Engineering an antibody Fv against interleukin-5

The target is interleukin-5 from Notamacropus eugenii: GIATGNPVSRLVTETLSLITAHRTLLIGNGTLRISIPDPQNHPLCIEEIFQGIETLKNQTAEENVVEKIFQNLSSLKGYITAKEKQCGGERRRVEQFLDYLEEFLRTINIEWNTEWTVES

The starting Fv is: VH: QVQLVQSGAEVKKPGSSVKVSCKASGYTFTDYGINWVRQAPGQGLEYLGIILPKFGMRNYNEKFKGRVTITADKSTSTAYMELSSLRSEDTAVYYCARTGILLLVAGDDDDVWGQGTMVTVSS VL: DVVMTQSPLSLPVTLGQPASISCRSSQSLLNPFGNNLLYWFQQRPGQSPRRLIYQASNRDSGVPDRFSGSGSGTDFTLKISRVEAEDVGVYYCMQSLQVRWTFGQGTKLEIK

The predicted pose of the binder on its target:
């Protein structure tokens, strides 16, 4: 059959909500540093984002939240088509990593801000 | 060598349908979207819609919703655009074009267009 | 729906002289990371469109350096520093901030 919808927007909205609801606990004591991709390379550096999530998962007591974020990002990755680019960036505080992740998600949401006809 | 090769010119009567093919080669077909654009004689470029072959997801310009159907066959790396209920104002060259889908820091090799297919609708 | 407006629509130019084409969008083309999702295409007579500039200011490979793009947000400019005979054709700006591309009306460049 054929369906309409926006599965990307749903995943983005859910993930942003998780980050917002748990932001203080995800930041923790602020000592962890995570590599943040160059903003000019966002869609091409998704693997570095996943590495950042894994680093956060290993540090935080909110393992279930981080795992849900990881699963949602894994689902989003299936919808992203981008060439691999050399990534790299400075290590920054968790707060800055979460800011970057939110900007990344918002960018995806703008590009997918319409209804799609989806075969099921 | 990345290429998009389109089917040949067509002459159609009003009220009929046309289906233009766009065969991709030289790259992984499912990694990119295929857009369709048309150009009436002496006129500018007009967007019809896109398919994401990996997912079978399509989005159409509202002007053409209900008359345009865009599909893809992954086994032959071919996209199709079908326009129904043809009118004389649908006379145009129809192009397929490859593009990245999201957040492109586009490389200089992302821009690939088919050669165009002239569709003439005459009474 | 993002509306793209080009000026001029007709641009006669003397060989060797500069040319400038303006493009305005009905809304900002900046994404959250500050990239302008504005593109310039050239269409020579009888040919398919060819992208010249991506993300407002980056030249595609093989595009001569006499072509440059500038601007941000809603106002963009394509410049040709010294027009050559091969530059004859129609130039289009296009946005892809949204999945549905929209094009400007086109600017026909002719040698006078």
């Amino acid at each position: 059959g054929i369906a309409t919808g926006n599965p990307v927007s749903r995943l983005v909205t859910e993930t942003l909500s998780l980050i917002t609801a748990h932001r203080t606990l995800l930041i923790g004591n602020g000592t962890l540093r995570i590599s943040i991709p160059d903003p000019q390379n966002h869609p091409l550096c998704i693997e570095e984002i996943f590495q950042g999530i894994e680093t956060l998962k290993n540090q935080t007591a909110e393992e279930n939240v981080v795992e849900k974020i990881f699963q949602n990002l894994s689902s989003l990755k299936g919808y992203i088509t981008a060439k691999e680019k050399q990534c790299g960036g400075e290590r920054r505080r968790v707060e800055q990593f979460l800011d970057y992740l939110e900007e990344f998600l918002r960018t995806i949401n703008i590009e997918w801000n319409t209804e799609w006809t989806v075969e099921s | 060598q990345v290429q998009l090769v389109q089917s040949g010119a067509e002459v159609k009567k009003p009220g009929s349908s046309v289906k233009v093919s766009c065969k991709a080669s030289g790259y992984t077909f499912t990694d990119y979207g295929i857009n369709w654009v048309r150009q009436a004689p002496g006129q500018g470029l007009e967007y019809l819609g896109i398919i994401l072959p990996k997912f079978g997801m399509r989005n159409y310009n509202e002007k053409f919703k209900g008359r345009v159907t865009i599909t893809a066959d992954k086994s032959t790396s071919t996209a199709y655009m079908e326009l129904s209920s043809l009118r004389s104002e649908d006379t145009a060259v129809y192009y397929c074009a490859r593009t990245g889908i999201l957040l492109l820091v586009a490389g200089d090799d992302d821009d690939v267009w088919g050669q165009g297919t002239m569709v003439t609708v005459s009474s | 729906d993002v509306v793209m407006t080009q000026s001029p629509l007709s641009l006669p130019v003397t060989l060797g002289q500069p040319a400038s084409i303006s493009c305005r969008s009905s809304q900002s083309l900046l994404n959250p990371f500050g990239n302008n999702l504005l593109y310039w295409f050239q269409q020579r007579p009888g040919q398919s469109p060819r992208r010249l500039i991506y993300q407002a200011s980056n030249r595609d490979s093989g595009v001569p350096d006499r072509f440059s793009g500038s601007g941000s947000g809603t106002d963009f400019t394509l410049k040709i520093s010294r027009v050559e005979a091969e530059d004859v054709g129609v130039y289009y700006c296009m946005q892809s901030l949204q999945v549905r591309w929209t094009f400007g009306q086109g600017t026909k460049l002719e040698i006078k």

Numbering is sequential along each chain; antibody residues are marked VH or VL, and unmarked residues belong to the target. The site combines helical surfaces bearing Pro7, Val8, Tyr79 and several residues from Tyr100 to Trp112 with loops around Leu44 and Ile80 and the tail from Thr114 to Ser120. All structures and binding effects are computed rather than measured, reflecting a prediction model's assessment of the interface.

1. The first mutant combines VH D109V with VL P32Y, L97V and R100Q. Originally, VH Asp109 pairs with Lys83, VL Pro32 touches Arg106, Thr107 and Ile110, VL Leu97 meets Ile110, and VL Arg100 grazes Thr114. In essence, these replacements reduce predicted binding, so the starting design remains the incumbent, the best so far. VH Val109 contacts Ala82 and VL Tyr32 reaches Glu103, perhaps too little to repay the lost salt bridge.

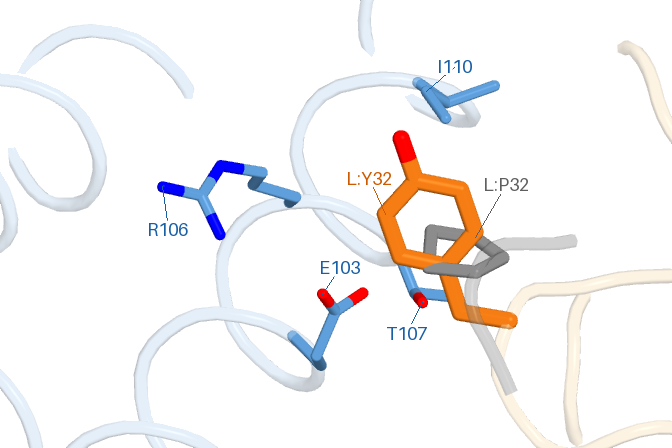
VL P32Y is shown near Glu103, Arg106 and Ile110, with the old side chain gray, the new orange and target residues blue. Here and below, any dashes link polar atoms that lie close in one sampled model; the text goes by what most predictions agree on, which may be fewer bonds.

2. VH L52N, I101H and L103A accompany VL L97F. VH Leu52 and Ile101 touch Trp112, VH Leu103 spans Pro43, Phe104, Thr107 and Glu111, and VL Leu97 meets Ile110. With these replacements, binding is expected to be comparable, and the incumbent stays. VH Ala103 retains only Pro43, but VH Asn52 and His101 hydrogen-bond to the target backbone, possibly offsetting lost hydrophobic packing.

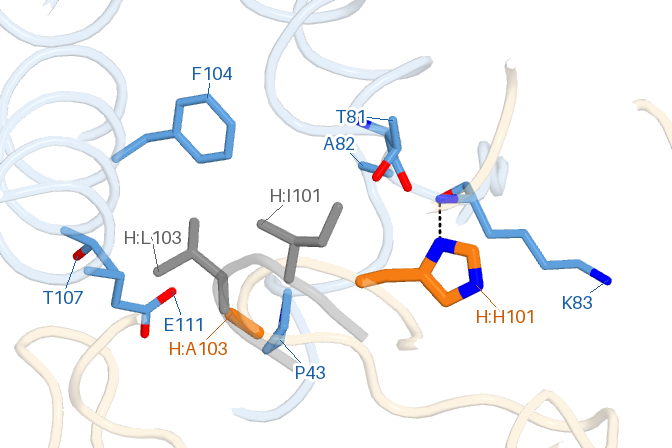
VH L103A and I101H are shown with Pro43, Thr81, Lys83 and Glu111.

3. VH I101F and L103S join VL P32Y, replacing residues that touch Trp112, Phe104 and Arg106, respectively. Judged against the incumbent, the modelled hold is looser. VH Phe101 moves to Tyr79 and Ile80, while VH Ser103 trades its packing for a hydrogen bond to Glu111. VL Tyr32 adds contacts, yet its presence in mutant 1 too suggests it may fit poorly.

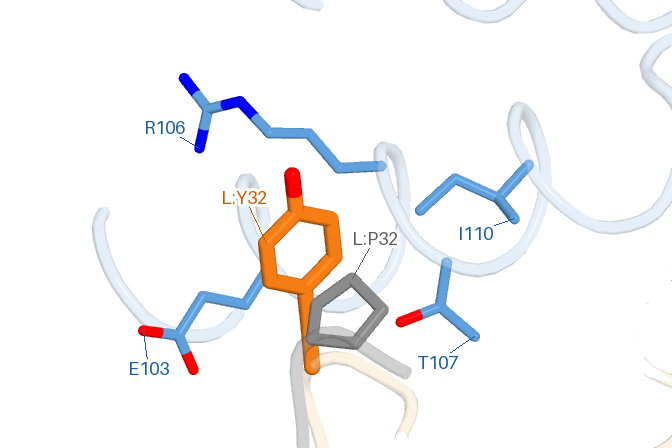
VL P32Y is shown with Glu103, Arg106, Thr107 and Ile110.

4. VH D110Y accompanies VL P32N, F33H and Q98S. In CDR-L1, VL Pro32 lies against the helix and VL Phe33 among His42, Tyr100, Glu103, Phe104 and Thr107; the other two make marginal contact. Predicted affinity falls far below the incumbent's. VL His33 keeps only Phe104 and Thr107, and VL Asn32 meets only Glu103, suggesting that polar residues cover this partly aromatic patch poorly.

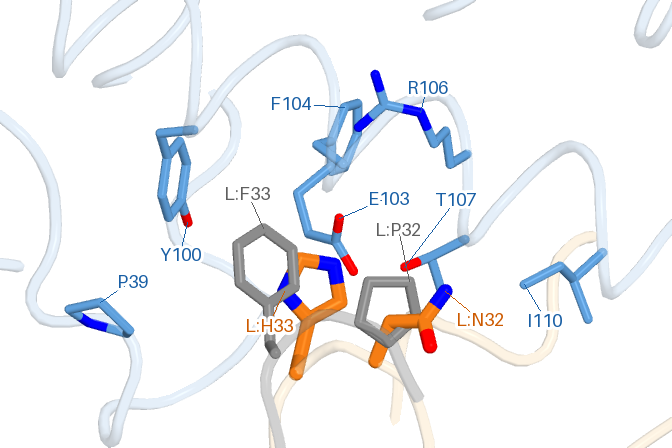
VL F33H and P32N are shown with Tyr100, Glu103, Phe104 and Thr107.

5. VH R58A and L102I replace an arginine lying against Glu119 and a leucine touching Ile80, Glu111 and Trp112. Carrying both, the modelled complex appears as stable as the incumbent, which is kept. The pose shifts and VH Ile102 meets Thr81. VH Ala58 preserves the backbone hydrogen bond to Thr117, which may make the long side chain dispensable.

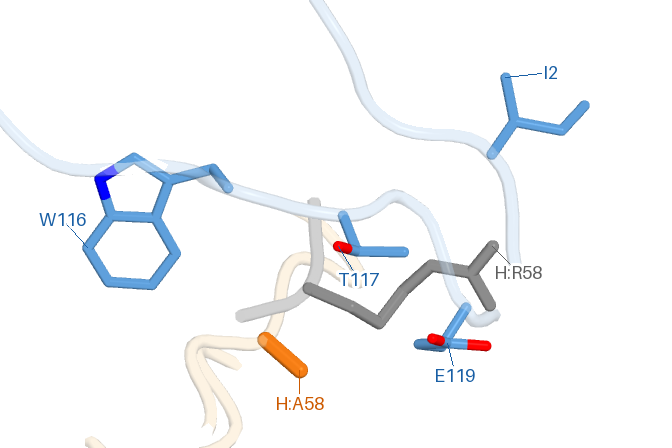
VH R58A is shown with Trp116, Thr117 and Glu119.

6. VH V105L and VL N31L alter residues touching Leu44 and Thr107, respectively. Their net effect is to boost predicted binding, and this mutant becomes the incumbent. VH Leu105 now also reaches Ile80, and VL Leu31 adds Ile110. Both plausibly bury more hydrophobic surface, though their contributions cannot be separated.

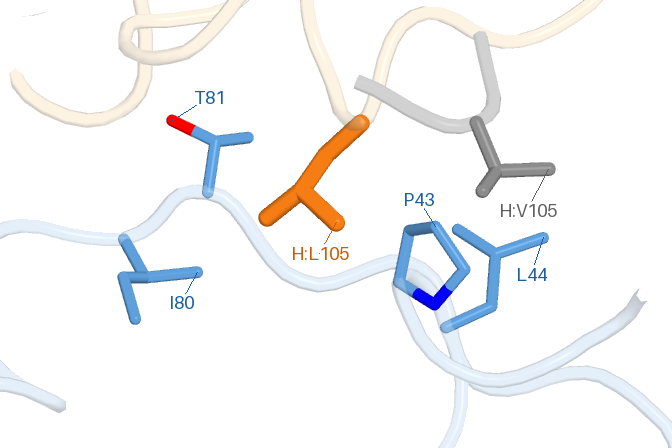
VH V105L is shown near Leu44 and Ile80, with the old binder overlaid on the new pose.

7. VH L52V, K54I and R58A alter CDR-H2. VH Leu52 touches Trp112 and Trp116, VH Lys54 hydrogen-bonds to Gly78, and VH Arg58 forms a salt bridge with Glu119. If all three are made, binding is expected to be better, and they are carried forward. VH Val52 keeps both tryptophans, while VH Phe55 gains Pro7, Val8 and Trp112. Smaller neighbours may let that ring settle against the target.

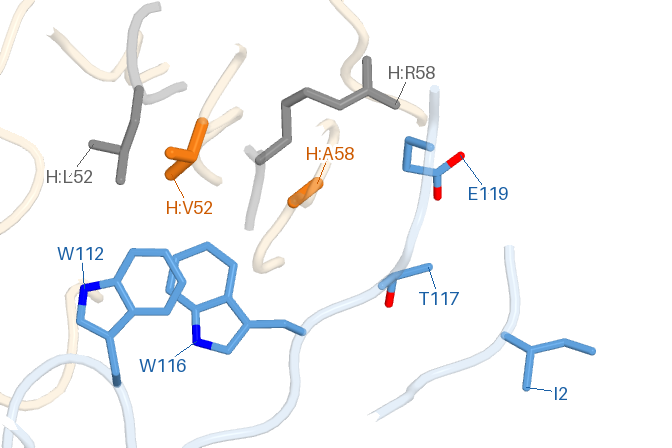
VH R58A and L52V are shown with Trp112, Trp116, Thr117 and Glu119.

8. VH G100S and A106T join VL Q55T and R100H. VH Gly100, VH Ala106 and VL Arg100 skim Thr81, Ala82 and Thr114, respectively; VL Gln55 makes no lasting contact. Relative to the incumbent, the predicted hold loosens. VH Thr106 gains His42 and Leu44, but VH Ile101 loses its Trp112 packing and VH Leu103 its Glu111 hydrogen bond, suggesting a disturbed CDR-H3.

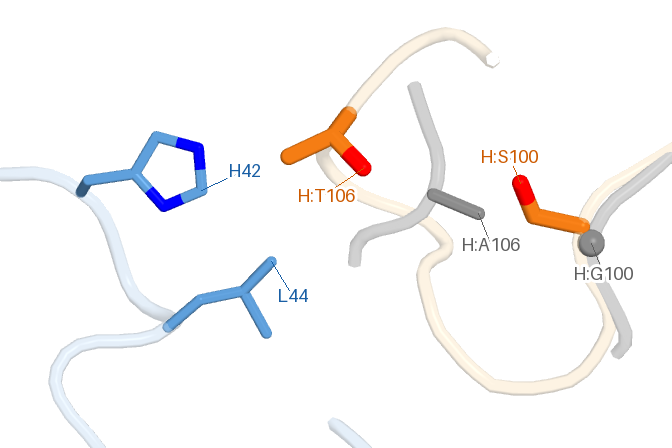
VH A106T and G100S are shown with His42 and Leu44, the old binder overlaid on the new pose.

9. VH A58R and G100P replace an alanine backbone-bonded to Thr117 and a glycine grazing Thr81. Computed affinity is diminished versus the incumbent. VH Arg58 regains its Glu119 salt bridge, but VH Gly56 and Tyr60 lose hydrogen bonds to that residue, possibly an unfavorable exchange.

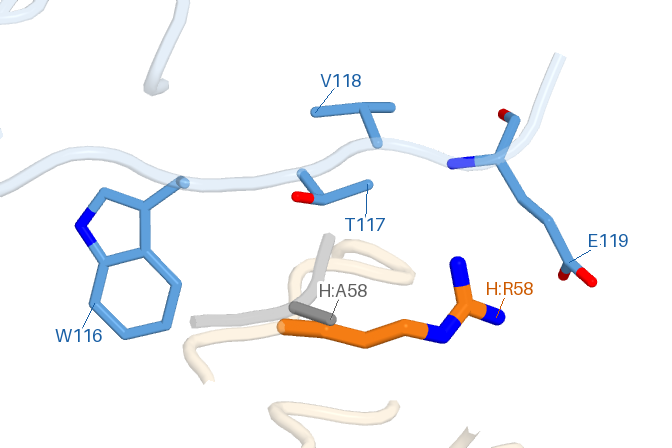
VH A58R is shown with Thr117, Val118 and Glu119.

10. This mutant carries VH P53I, L102F, L104F and L105G. VH Pro53 has no regular partner; VH Leu102 touches Val8, Tyr79 and Ile80, VH Leu104 touches Thr107 and Ile108, and VH Leu105 touches Leu44, Ile80 and Ile108. The modelled complex appears far less stable than the incumbent. Both phenylalanines find many partners, but VH Gly105 finds none, so added bulk may not compensate for the missing leucine.

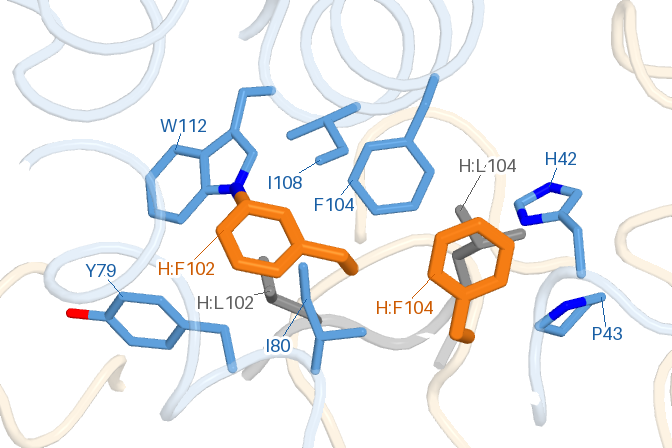
VH L102F and L104F are shown with Pro43, Tyr79, Ile80 and Trp112.

11. VH I54W and A58T replace an isoleucine brushing Tyr79 and the alanine bonded to Thr117. What they do is sharply reduce predicted binding. VH Thr58 keeps the backbone bond and VH Trp54 merely grazes Gly78, while VH Phe55 loses Pro7 and Val8. Larger side chains may unseat the loop.

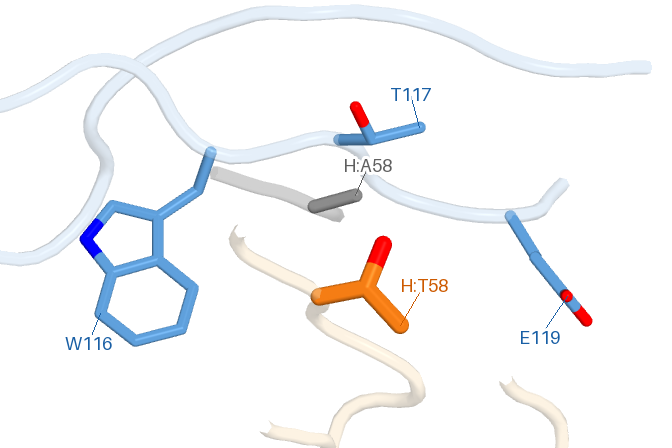
VH A58T is shown with Trp116, Thr117 and Glu119.

12. VH A58V and N59V change that same alanine and an asparagine that touches Trp116 and hydrogen-bonds to the Glu115 backbone. With both made, binding is expected to be poorer. The valines rest against Thr117 and Trp116, but VH Val59 lacks the amide needed for the Glu115 bond, a plausible cost.

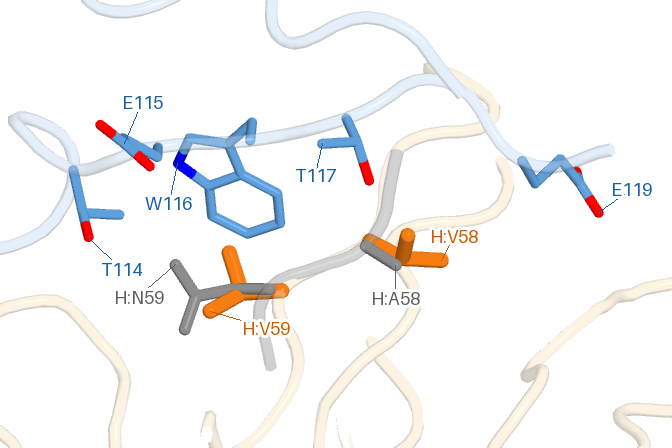
VH A58V and N59V are shown with Glu115, Trp116 and Thr117.

13. VH T99G accompanies VL V99K and R100P. VH Thr99 lacks a consistent contact, VL Val99 touches Trp116, and VL Arg100 skims Thr114. Against the incumbent, the modelled hold is far looser. VL Lys99 bonds to the Glu111 backbone, but the pose shifts and VH Phe55 leaves Pro7 and Val8. Glycine may make the base of CDR-H3 too flexible.

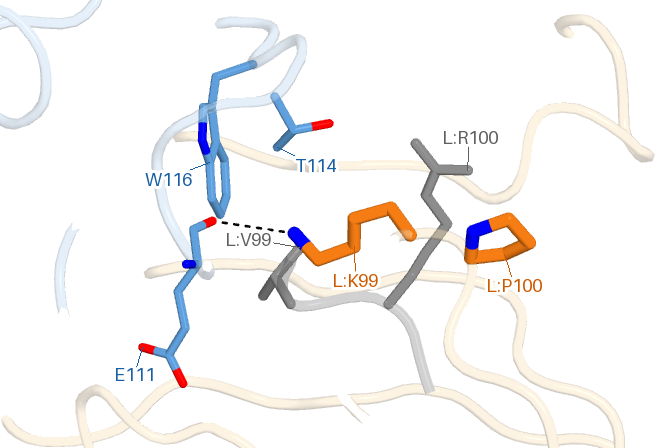
VL V99K and R100P are shown with Glu111, Thr114 and Trp116, the old binder overlaid on the new pose.

14. VH A58R, L104F and L105G replace the alanine at Thr117 and two leucines sharing Ile108. Predicted affinity is greatly diminished. In a shifted pose, VH Arg58 pairs with Glu119 and VH Phe104 reaches Pro43 and Leu44, but VH Gly105 only brushes Glu111. As in mutant 10, losing the leucine pair is a likely cause.

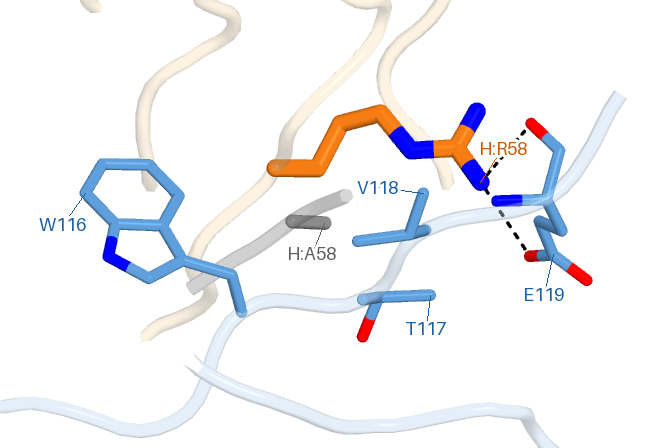
VH A58R is shown with Trp116, Thr117 and Glu119.

15. VH L102W and L105I change two leucines that share Ile80. With this pair, the modelled complex appears much less stable than the incumbent. The pose shifts, taking VH Trp102 to Glu111, Trp112 and Trp116, and VH Ile105 to Thr81. Both abandon Ile80, suggesting that shape matters as well as hydrophobicity.

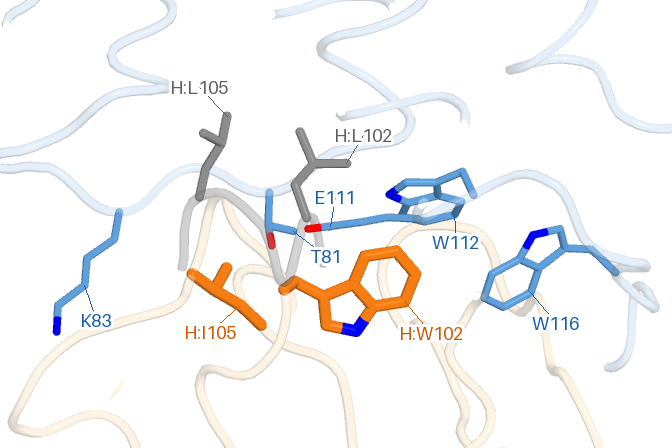
VH L102W and L105I are shown with Thr81, Trp112 and Trp116, the old binder overlaid on the new pose.

16. VH L102I joins VL V99K and R100P. The leucine touches Val8, Tyr79 and Ile80, the valine meets Trp116, and the arginine grazes Thr114. Together the replacements greatly reduce predicted binding. VH Ile102 moves to Glu111 and Trp116, and VL Lys99 to Thr114. Lost packing around Val8 may contribute, as may repulsion between VH Glu62 and the target's Glu115.

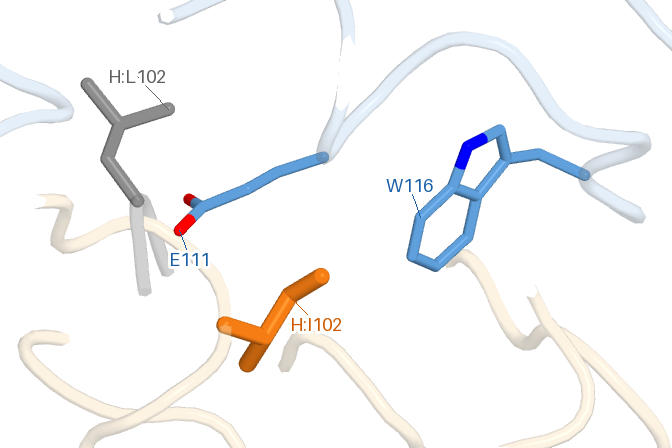
VH L102I is shown with Glu111 and Trp116, the old binder overlaid on the new pose.

17. VH G100P and L102I accompany VL V99K and R100P, repeating the previous set while also replacing the glycine that skims Thr81. With all four, binding is expected to be better than the incumbent's, and they are adopted. VH Ile102 meets Ile108, VH Ile101 gains Tyr79, and VH Asn59 bonds to Thr114. Only VH Pro100 distinguishes this from mutant 16; lacking a stable contact, it probably acts by constraining CDR-H3. The benefit seems to depend on context, since mutant 9 also carries it.

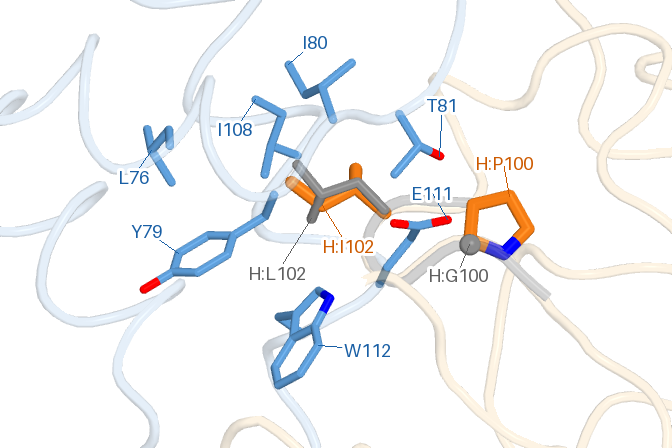
VH L102I and G100P are shown with Tyr79, Ile80, Ile108 and Trp112.

Mutant 17 is the best overall and is predicted to bind far better than the start. It carries VH L52V, K54I, R58A, G100P, L102I and V105L, with VL N31L, V99K and R100P.

Its sequence is: VH: QVQLVQSGAEVKKPGSSVKVSCKASGYTFTDYGINWVRQAPGQGLEYLGIIVPIFGMANYNEKFKGRVTITADKSTSTAYMELSSLRSEDTAVYYCARTPIILLLAGDDDDVWGQGTMVTVSS VL: DVVMTQSPLSLPVTLGQPASISCRSSQSLLLPFGNNLLYWFQQRPGQSPRRLIYQASNRDSGVPDRFSGSGSGTDFTLKISRVEAEDVGVYYCMQSLQKPWTFGQGTKLEIK

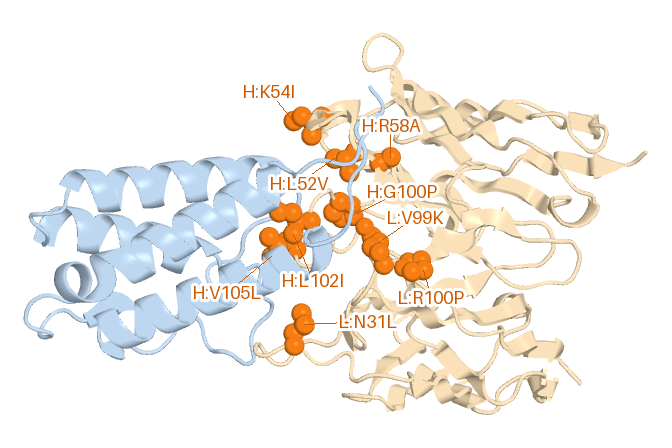
The final complex shows the target in pale blue and the binder in pale orange, with changed side chains as orange spheres.

For this target, the predictions favor aliphatic side chains in CDR-H3: VH Ile101 at Tyr79 and Trp112, VH Ile102 and Leu104 at Ile108, and VH Leu105 at Pro43, Leu44 and Ile80, with backbone hydrogen bonds to Glu111. They favor aromatic rings at VH 55, beside Pro7 and Val8, and VL 33, beside Tyr100 and Phe104. In CDR-H2, they favor compact residues at VH 52 and 58, an amide at VH 59, and backbone pairing with the target's tail. Proline at VH 100 is favored alongside VH Ile102 and VL Lys99 and Pro100.

Though tested only in combinations, the choices the predictions discourage are phenylalanine at VH 104 with glycine at VH 105, aromatic bulk at VH 54 or 102, tyrosine at VL 32, and polar replacements across VL 32 and 33.